# Design review: a nanobody against a NIPSNAP family protein

The binder covers a mixed surface on its target, a NIPSNAP family containing protein from Actinomycetes. A helical stretch presents aromatic and aliphatic side chains among threonines and glutamates, then gives way to a proline-containing loop and to strands bearing arginines.

Target sequence: MLYEVREYMVIPGRLSTVIELFNEVTLGLFAKHEMDLVHIGRTWIGQESLNELVYTMRFNDLAEMESKWTAFLQDPEWIAAITAKEADGPLYQSIRRRLLDPGPFDVKAG

Starting nanobody (VHH): QVQLVESGGGLVQAEGSLRLSCLVSGDVLSIYLMGWYRQAPGKQREFVARISSSDRIYYADSVRGRFTISKDNSKKTLYLQMGSLQPEDTAVYYCRLDSFGLYWGQGTQVTVSS

All structures and binding changes here are computed, with none measured in the lab. Numbering runs sequentially along each chain and follows no antibody scheme.

At the start, the binder's Tyr32, Leu33, Tyr58 and Phe100 lie against the helices, while its Tyr37, Arg50 and Arg96 make polar contacts with target Glu86. Binder Leu102 meets target Tyr92 and Ile95, and framework residues cover target Pro90. Each mutant is built on, and compared with, the best design so far, called the working design.

## Mutant 1: CDR2 and CDR3

The predicted affinity with Arg50→Gln and Ser99→Thr trails far behind that of the starting design, which stays in place. Arg50 hydrogen-bonds to target Thr83 and forms a salt bridge with Glu86, whereas Ser99 only grazes target Leu73. The mutant cannot be placed reliably, so blaming the lost arginine contacts is an inference.

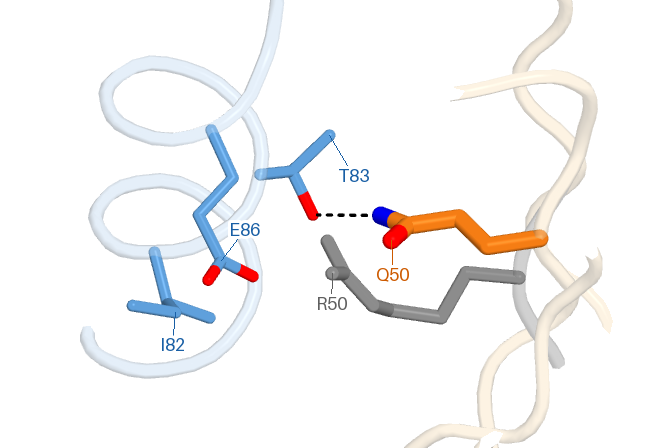
Arg50→Gln near target Thr83 and Glu86, with the old side chain gray, the new one orange and target residues blue. The close-ups each come from a single predicted structure, whose polar contacts are dashed; the discussion ignores those that don't recur across predictions.

## Mutant 2: CDR2 and CDR3

Ser52→Val with Asp98→Tyr is predicted to improve binding, and both enter the working design. Asp98 has no stable partner, but tyrosine reaches the target's Trp78, Ile82, Tyr92 and Ile95. Val52 rests against target Ile79, which serine only brushes. Both mutations cover hydrophobic surface that small polar side chains leave unused, so either or both may account for the gain.

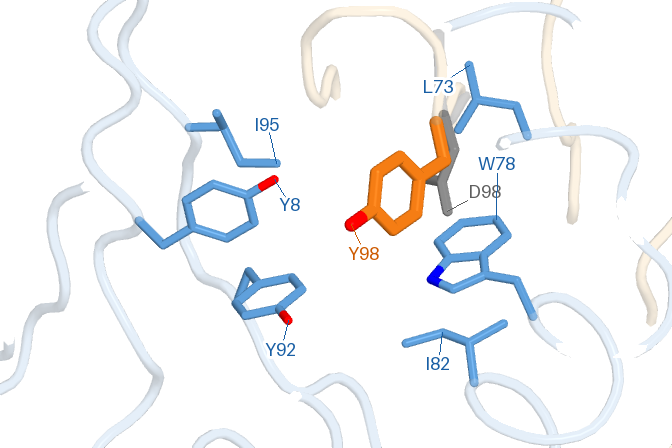
Asp98→Tyr among target Trp78, Ile82, Tyr92 and Ile95.

## Mutant 3: CDR2

For Ser53→Arg with Tyr58→Phe, computed affinity shows no real departure from the working design, and neither is kept. Arg53 reaches target Gln74, where serine has no lasting contact. Phe58 sits more loosely than tyrosine on target Ile79 and Thr83, and binder Tyr98 loses target Ile95. These changes may cancel, or each may matter little.

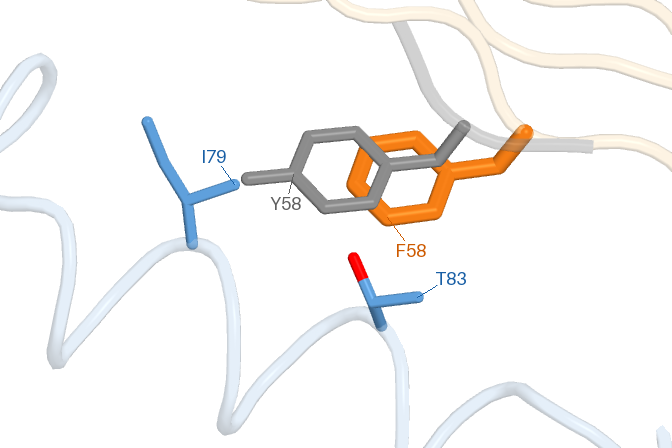
Tyr58→Phe beside target Ile79 and Thr83.

## Mutant 4: CDR1 and CDR3

With Ile31→Pro and Tyr98→Asp included, the binder is expected to underperform the working design badly, and the pair is dropped. Ile31 normally touches target Thr70, and Tyr98 covers the hydrophobic patch around target Trp78. No dependable binding mode emerges. Losing the ring is a plausible cause, though proline may also distort CDR1.

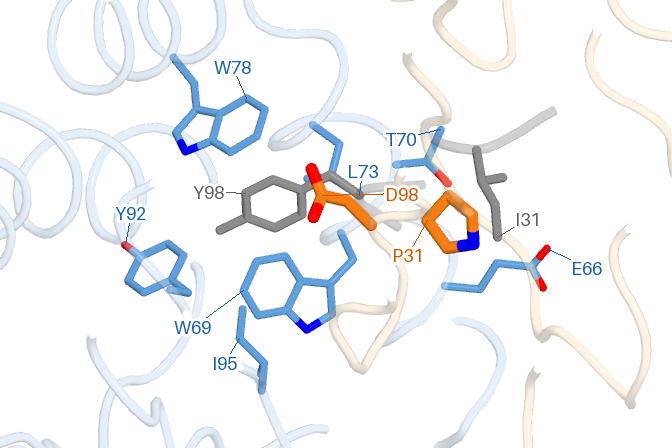
Tyr98→Asp and Ile31→Pro with target Thr70, Trp78, Tyr92 and Ile95.

## Mutant 5: CDR2 and CDR3

Applied to the working design, Arg56→Thr and Tyr98→Asp disfavor predicted binding and are not retained. Thr56 gives up arginine's contact with target Pro76. Of the patch that tyrosine covers, Asp98 only skims target Trp78, suggesting that a short carboxylate suits this nonpolar surface poorly.

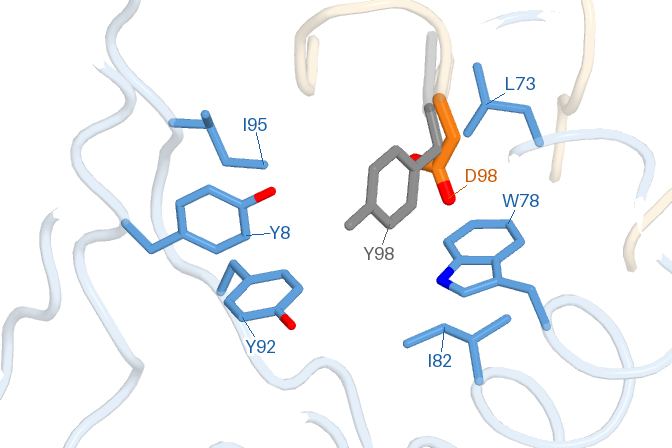
Tyr98→Asp facing target Trp78, Ile82, Tyr92 and Ile95.

## Mutant 6: CDR1

For Ser30→Pro with Leu33→Phe, the computed verdict is strongly detrimental, so the working design stands. Ser30 has no regular target partner, while Leu33 lies against target Trp78 and Ile79. The mutant's position on the target is uncertain. Phenylalanine may be too bulky here, or proline may constrain the loop unfavorably.

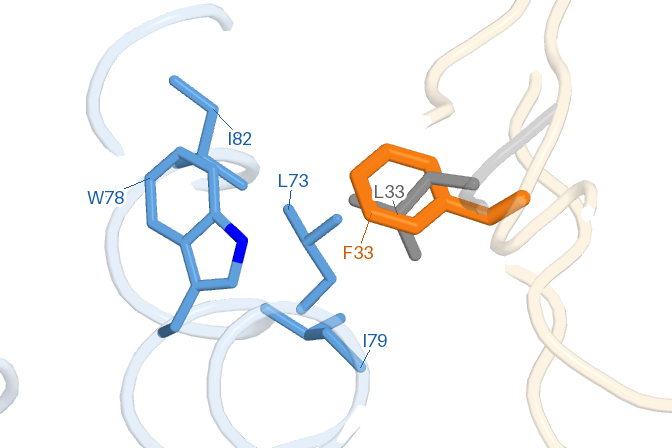
Leu33→Phe near target Trp78, Ile79 and Ile82.

## Mutant 7: CDR1

The modelled affinity conferred by Ser30→Arg and Leu33→Pro falls far below that of the working design, and both are discarded. Again there is no trustworthy complex to inspect. Proline lacks both a backbone amide hydrogen and leucine's reach toward target Trp78 and Ile79. Together with mutant 6, this suggests that binder position 33 is sensitive to shape, although position 30 changes both times.

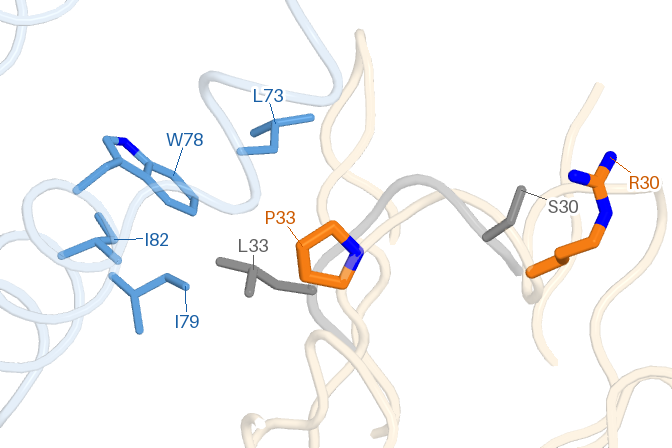
Leu33→Pro and Ser30→Arg with target Trp78, Ile79 and Ile82.

## Mutant 8: CDR1

Leu29→Val with Tyr32→Phe is expected to improve binding, and the pair is carried forward. Going into this mutant, neither Leu29 nor Tyr32 holds a steady contact, despite Tyr32's role at the start. Val29 now meets target Glu66, and Phe32 lies across target Thr70, Leu73 and Gln74. Without its hydroxyl the ring may settle more easily on the helix, though valine could also reposition the loop.

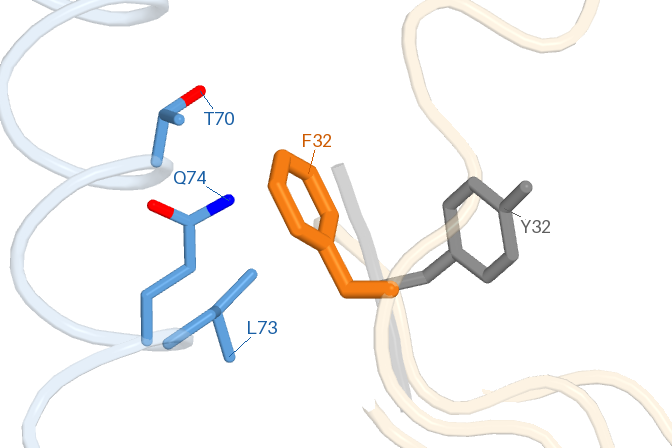
Tyr32→Phe against target Thr70, Leu73 and Gln74.

## Mutant 9: CDR1

For Ser30→Gly with Ile31→Leu, predicted affinity improves over the working design, and both are adopted. Neither position consistently touches the target before or after. Elsewhere, binder Tyr98 gains a hydrogen bond to target Glu86 and loses contact with Ile95. The local contacts do not explain the gain, which may be indirect.

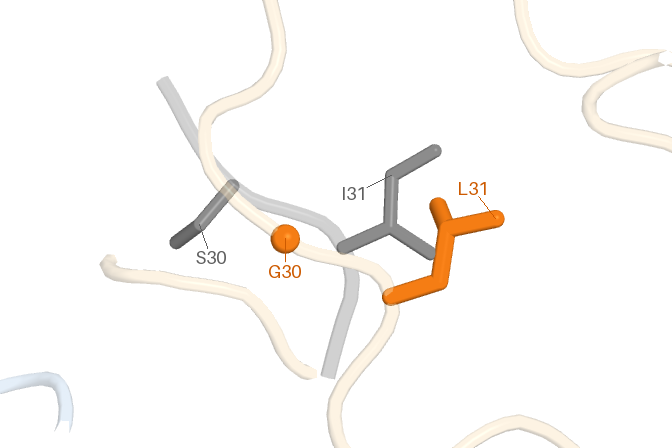
Ser30→Gly and Ile31→Leu, with no target residue close enough to draw.

## Mutant 10: CDR3

Carrying Tyr98→Trp and Phe100→Arg, the binder is predicted to fall well short of the working design, which is unchanged. Trp98 covers the hydrophobic patch but loses the hydrogen bond to target Glu86. Arg100 keeps the backbone hydrogen bond to target Arg6 and the contact with Trp69. It also adds a salt bridge to target Glu66 and hydrogen bonds to Thr70 and the Glu66 backbone, but leaves Leu73. The new polar bonds may not repay the cost of burying a charge, or tryptophan may fit poorly.

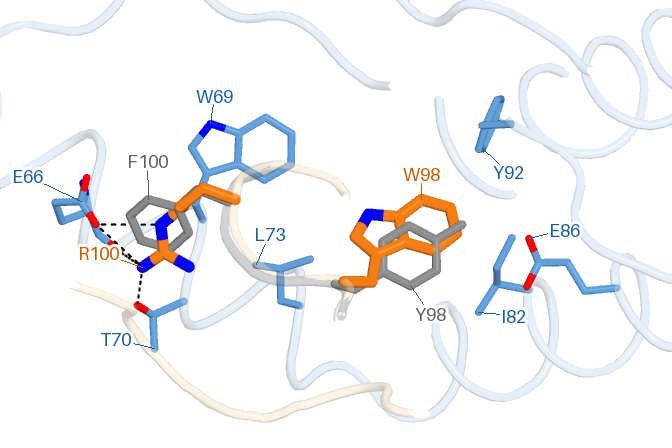
Phe100→Arg and Tyr98→Trp with target Glu66, Trp69, Thr70, Leu73 and Glu86.

## Mutant 11: CDR3

Introduced together, Phe100→Lys and Leu102→Gly strongly disfavor modelled binding and are set aside. Phe100 normally covers target Glu66, Trp69 and Leu73, and Leu102 covers target Tyr92 and Ile95. The mutant finds no convincing docking arrangement, plausibly because CDR3 loses much of its hydrophobic surface at once.

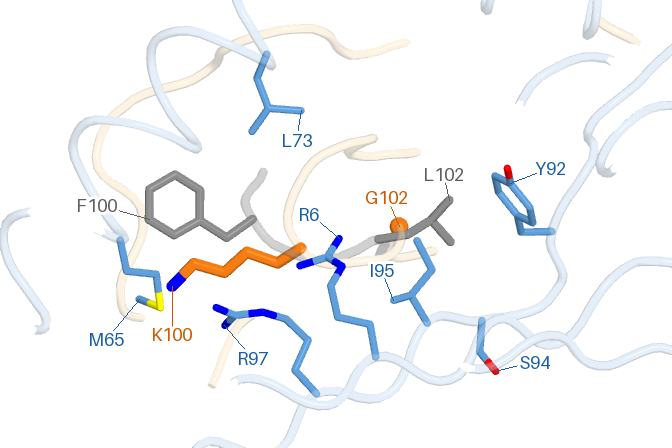
Phe100→Lys and Leu102→Gly laid onto the earlier design's pose, near target Arg6, Leu73, Tyr92 and Ile95.

## Mutant 12: CDR1 and CDR2

The Phe32→Ser, Tyr58→Asn mutant is computed to be highly detrimental and is not kept. Serine loses the ring's hold on target Thr70, Leu73 and Gln74, while Asn58 hardly reaches target Thr83, on which tyrosine rests. Binder Tyr98 also loses its hydrogen bond to target Glu86. The uncovered helix is a likely cost, and new contacts with target Ser94 and Ile95 do not compensate.

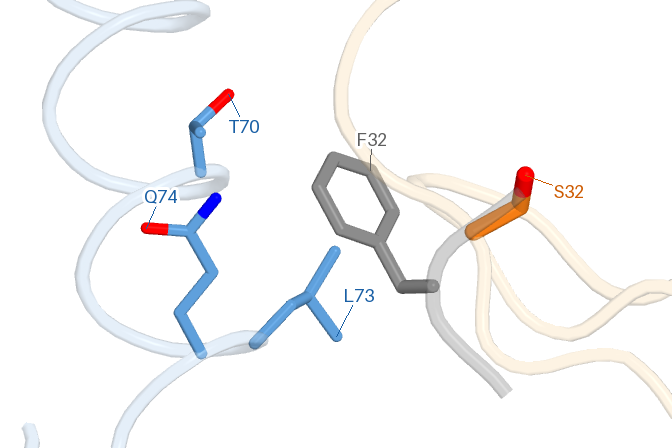
Phe32→Ser beside target Thr70, Leu73 and Gln74.

## Mutant 13: CDR1 and CDR3

The affinity predicted for Phe32→Trp with Tyr98→Arg trails that of the working design by a wide margin, so neither stays. Trp32 touches the same helical residues as phenylalanine. Arg98 meets target Trp78 and Ile95 but loses Ile82, Tyr92 and the bond to Glu86, and it brings positive charge close to target Arg6. That repulsion makes position 98 the likelier source of the decline.

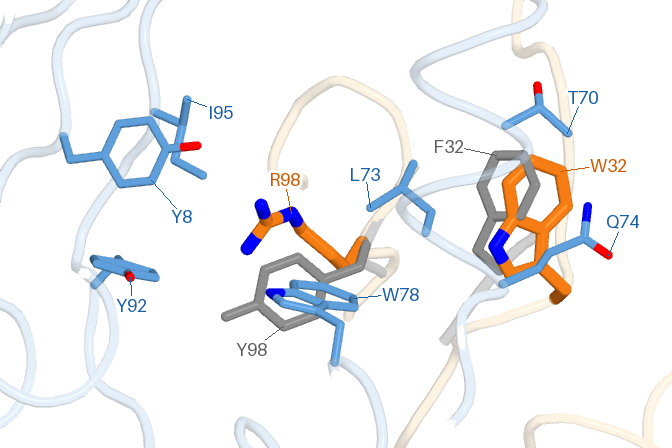
Tyr98→Arg and Phe32→Trp with target Thr70, Leu73, Trp78 and Ile95.

## Mutant 14: CDR3

Tyr98→Trp with Leu102→Gln is predicted to impair binding severely, and the pair is rejected. Trp98 preserves the hydrophobic contacts but again lacks the bond to target Glu86. Gln102 retains target Ile95 and loses Tyr92, while binder Trp104 loses its hydrogen bond to the backbone of target Gln93. Both the tyrosine hydroxyl and the nonpolar leucine may matter.

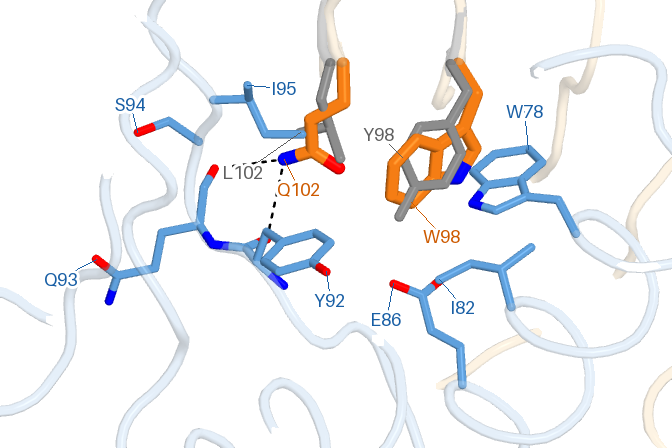
Tyr98→Trp and Leu102→Gln near target Glu86, Tyr92, Gln93 and Ile95.

## Mutant 15: CDR1 and CDR3

For Leu33→Ile with Gly101→Asp, computed affinity declines, and the working design stays as it is. Ile33 still touches target Trp78, and Asp101 forms a salt bridge with target Arg97, which glycine scarcely reaches. However, binder Tyr98 trades its bond to target Glu86 for contact with Ile95. Isoleucine's branching or the loss of glycine's flexibility may shift the loops enough to outweigh the new charge pair.

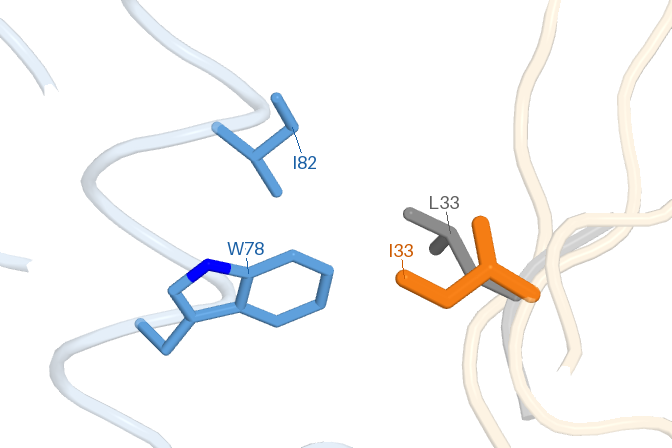
Leu33→Ile next to target Trp78 and Ile82.

## Mutant 16: CDR2

With Ile57→Thr and Tyr58→Gln included, the binder is expected to outbind the working design, which it replaces. Position 57 has no persistent target contact in either form, and Gln58 touches target Thr83 more lightly than tyrosine does. Binder Leu33 shifts from target Trp78 to Thr83. Around target Glu86, binder Arg50 swaps its salt bridge for a hydrogen bond to the backbone, Tyr37 loses its hydrogen bond, and Tyr98 adds close contact. The mutated side chains do not explain the gain, which may reflect this resettling.

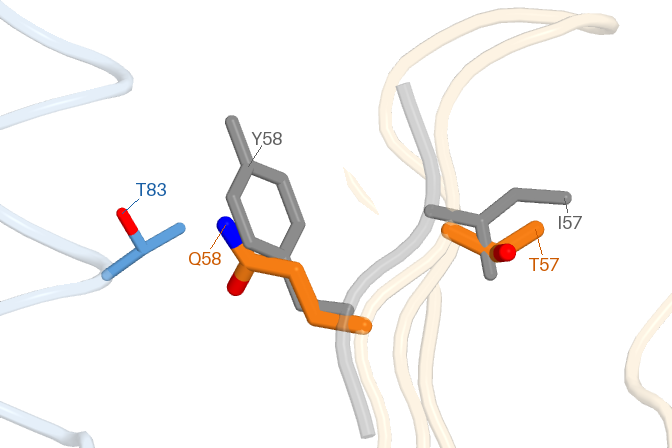
Tyr58→Gln and Ile57→Thr near target Thr83.

## Mutant 17: CDR2 and CDR3

Applied to this working design, Arg50→Lys and Tyr98→Ala sharply disfavor predicted binding and are dropped. The resulting complex is too uncertain to read. Lysine keeps the charge but may not reproduce arginine's contacts with target Thr83 and the Glu86 backbone. Alanine removes both the ring that spans the hydrophobic patch and the hydroxyl available to target Glu86.

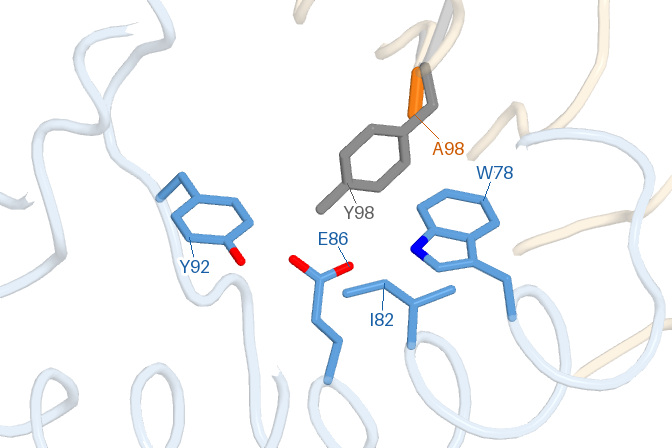
Tyr98→Ala among target Trp78, Ile82, Glu86 and Tyr92.

## Mutant 18: CDR1 and CDR2

For Phe32→Tyr with Gln58→Tyr, the computed verdict is detrimental, and neither reversion is kept. Tyr32 retains the helix contacts and adds a hydrogen bond to target Thr70, while Tyr58 settles back onto target Thr83. Binder Leu33 and Arg50 both lose that threonine, and Arg50 returns from its backbone bond to a salt bridge with target Glu86. The ring at position 58 may displace a more favorable arrangement, although the hydroxyl at 32 could also carry a cost.

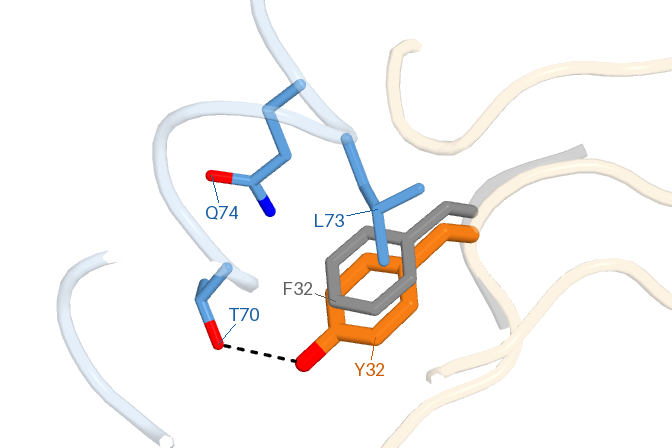
Phe32→Tyr against target Thr70, Leu73 and Gln74.

## The resulting design

Mutant 16 is the best overall, with a confidently modelled interface and far better predicted binding than the start. It carries Leu29→Val, Ser30→Gly, Ile31→Leu, Tyr32→Phe, Ser52→Val, Ile57→Thr, Tyr58→Gln and Asp98→Tyr.

Final sequence: QVQLVESGGGLVQAEGSLRLSCLVSGDVVGLFLMGWYRQAPGKQREFVARIVSSDRTQYADSVRGRFTISKDNSKKTLYLQMGSLQPEDTAVYYCRLYSFGLYWGQGTQVTVSS

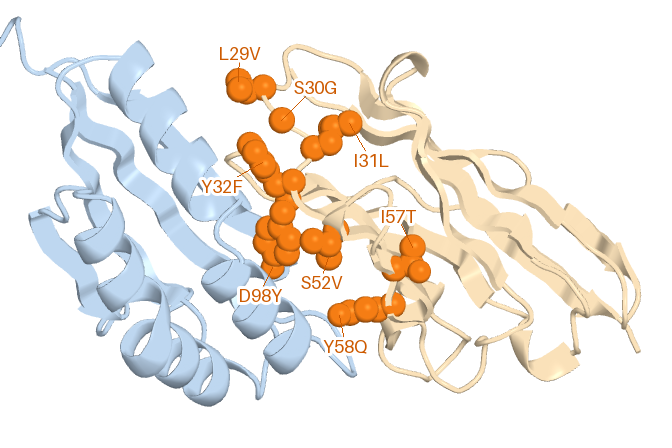
The whole final complex, with the target pale blue, the binder pale orange and side chains that differ from the start as orange spheres.

## What this target wants from a binder

The predictions favor well-fitted hydrophobic side chains, supported by polar contacts to target Glu86. Because mutations come in pairs, preferences at individual positions remain inferences.

In CDR3, tyrosine at 98 appears to suit the target by covering Trp78, Ile82 and Tyr92 while hydrogen-bonding to Glu86. Binder Phe100 supplies a ring for target Trp69 and Leu73, and Leu102 an aliphatic side chain for target Tyr92 and Ile95. Along the helices, the favored binder has phenylalanine at 32, leucine at 33, valine at 52 and arginine at 50, with threonine and glutamine at 57 and 58. Its Arg96 pairs with target Glu86, and its Tyr37 and Trp104 cover target Pro90, though no substitutions test these positions.

The predictions disfavor mutants that replace binder Tyr98, Leu33 or Arg50, put a positive charge at 100, remove the hydrophobic side chain at 32 or 102, or introduce proline into CDR1. An added salt bridge or hydrogen bond is a poor guide by itself, since several mutants gain one and are still predicted to bind less well.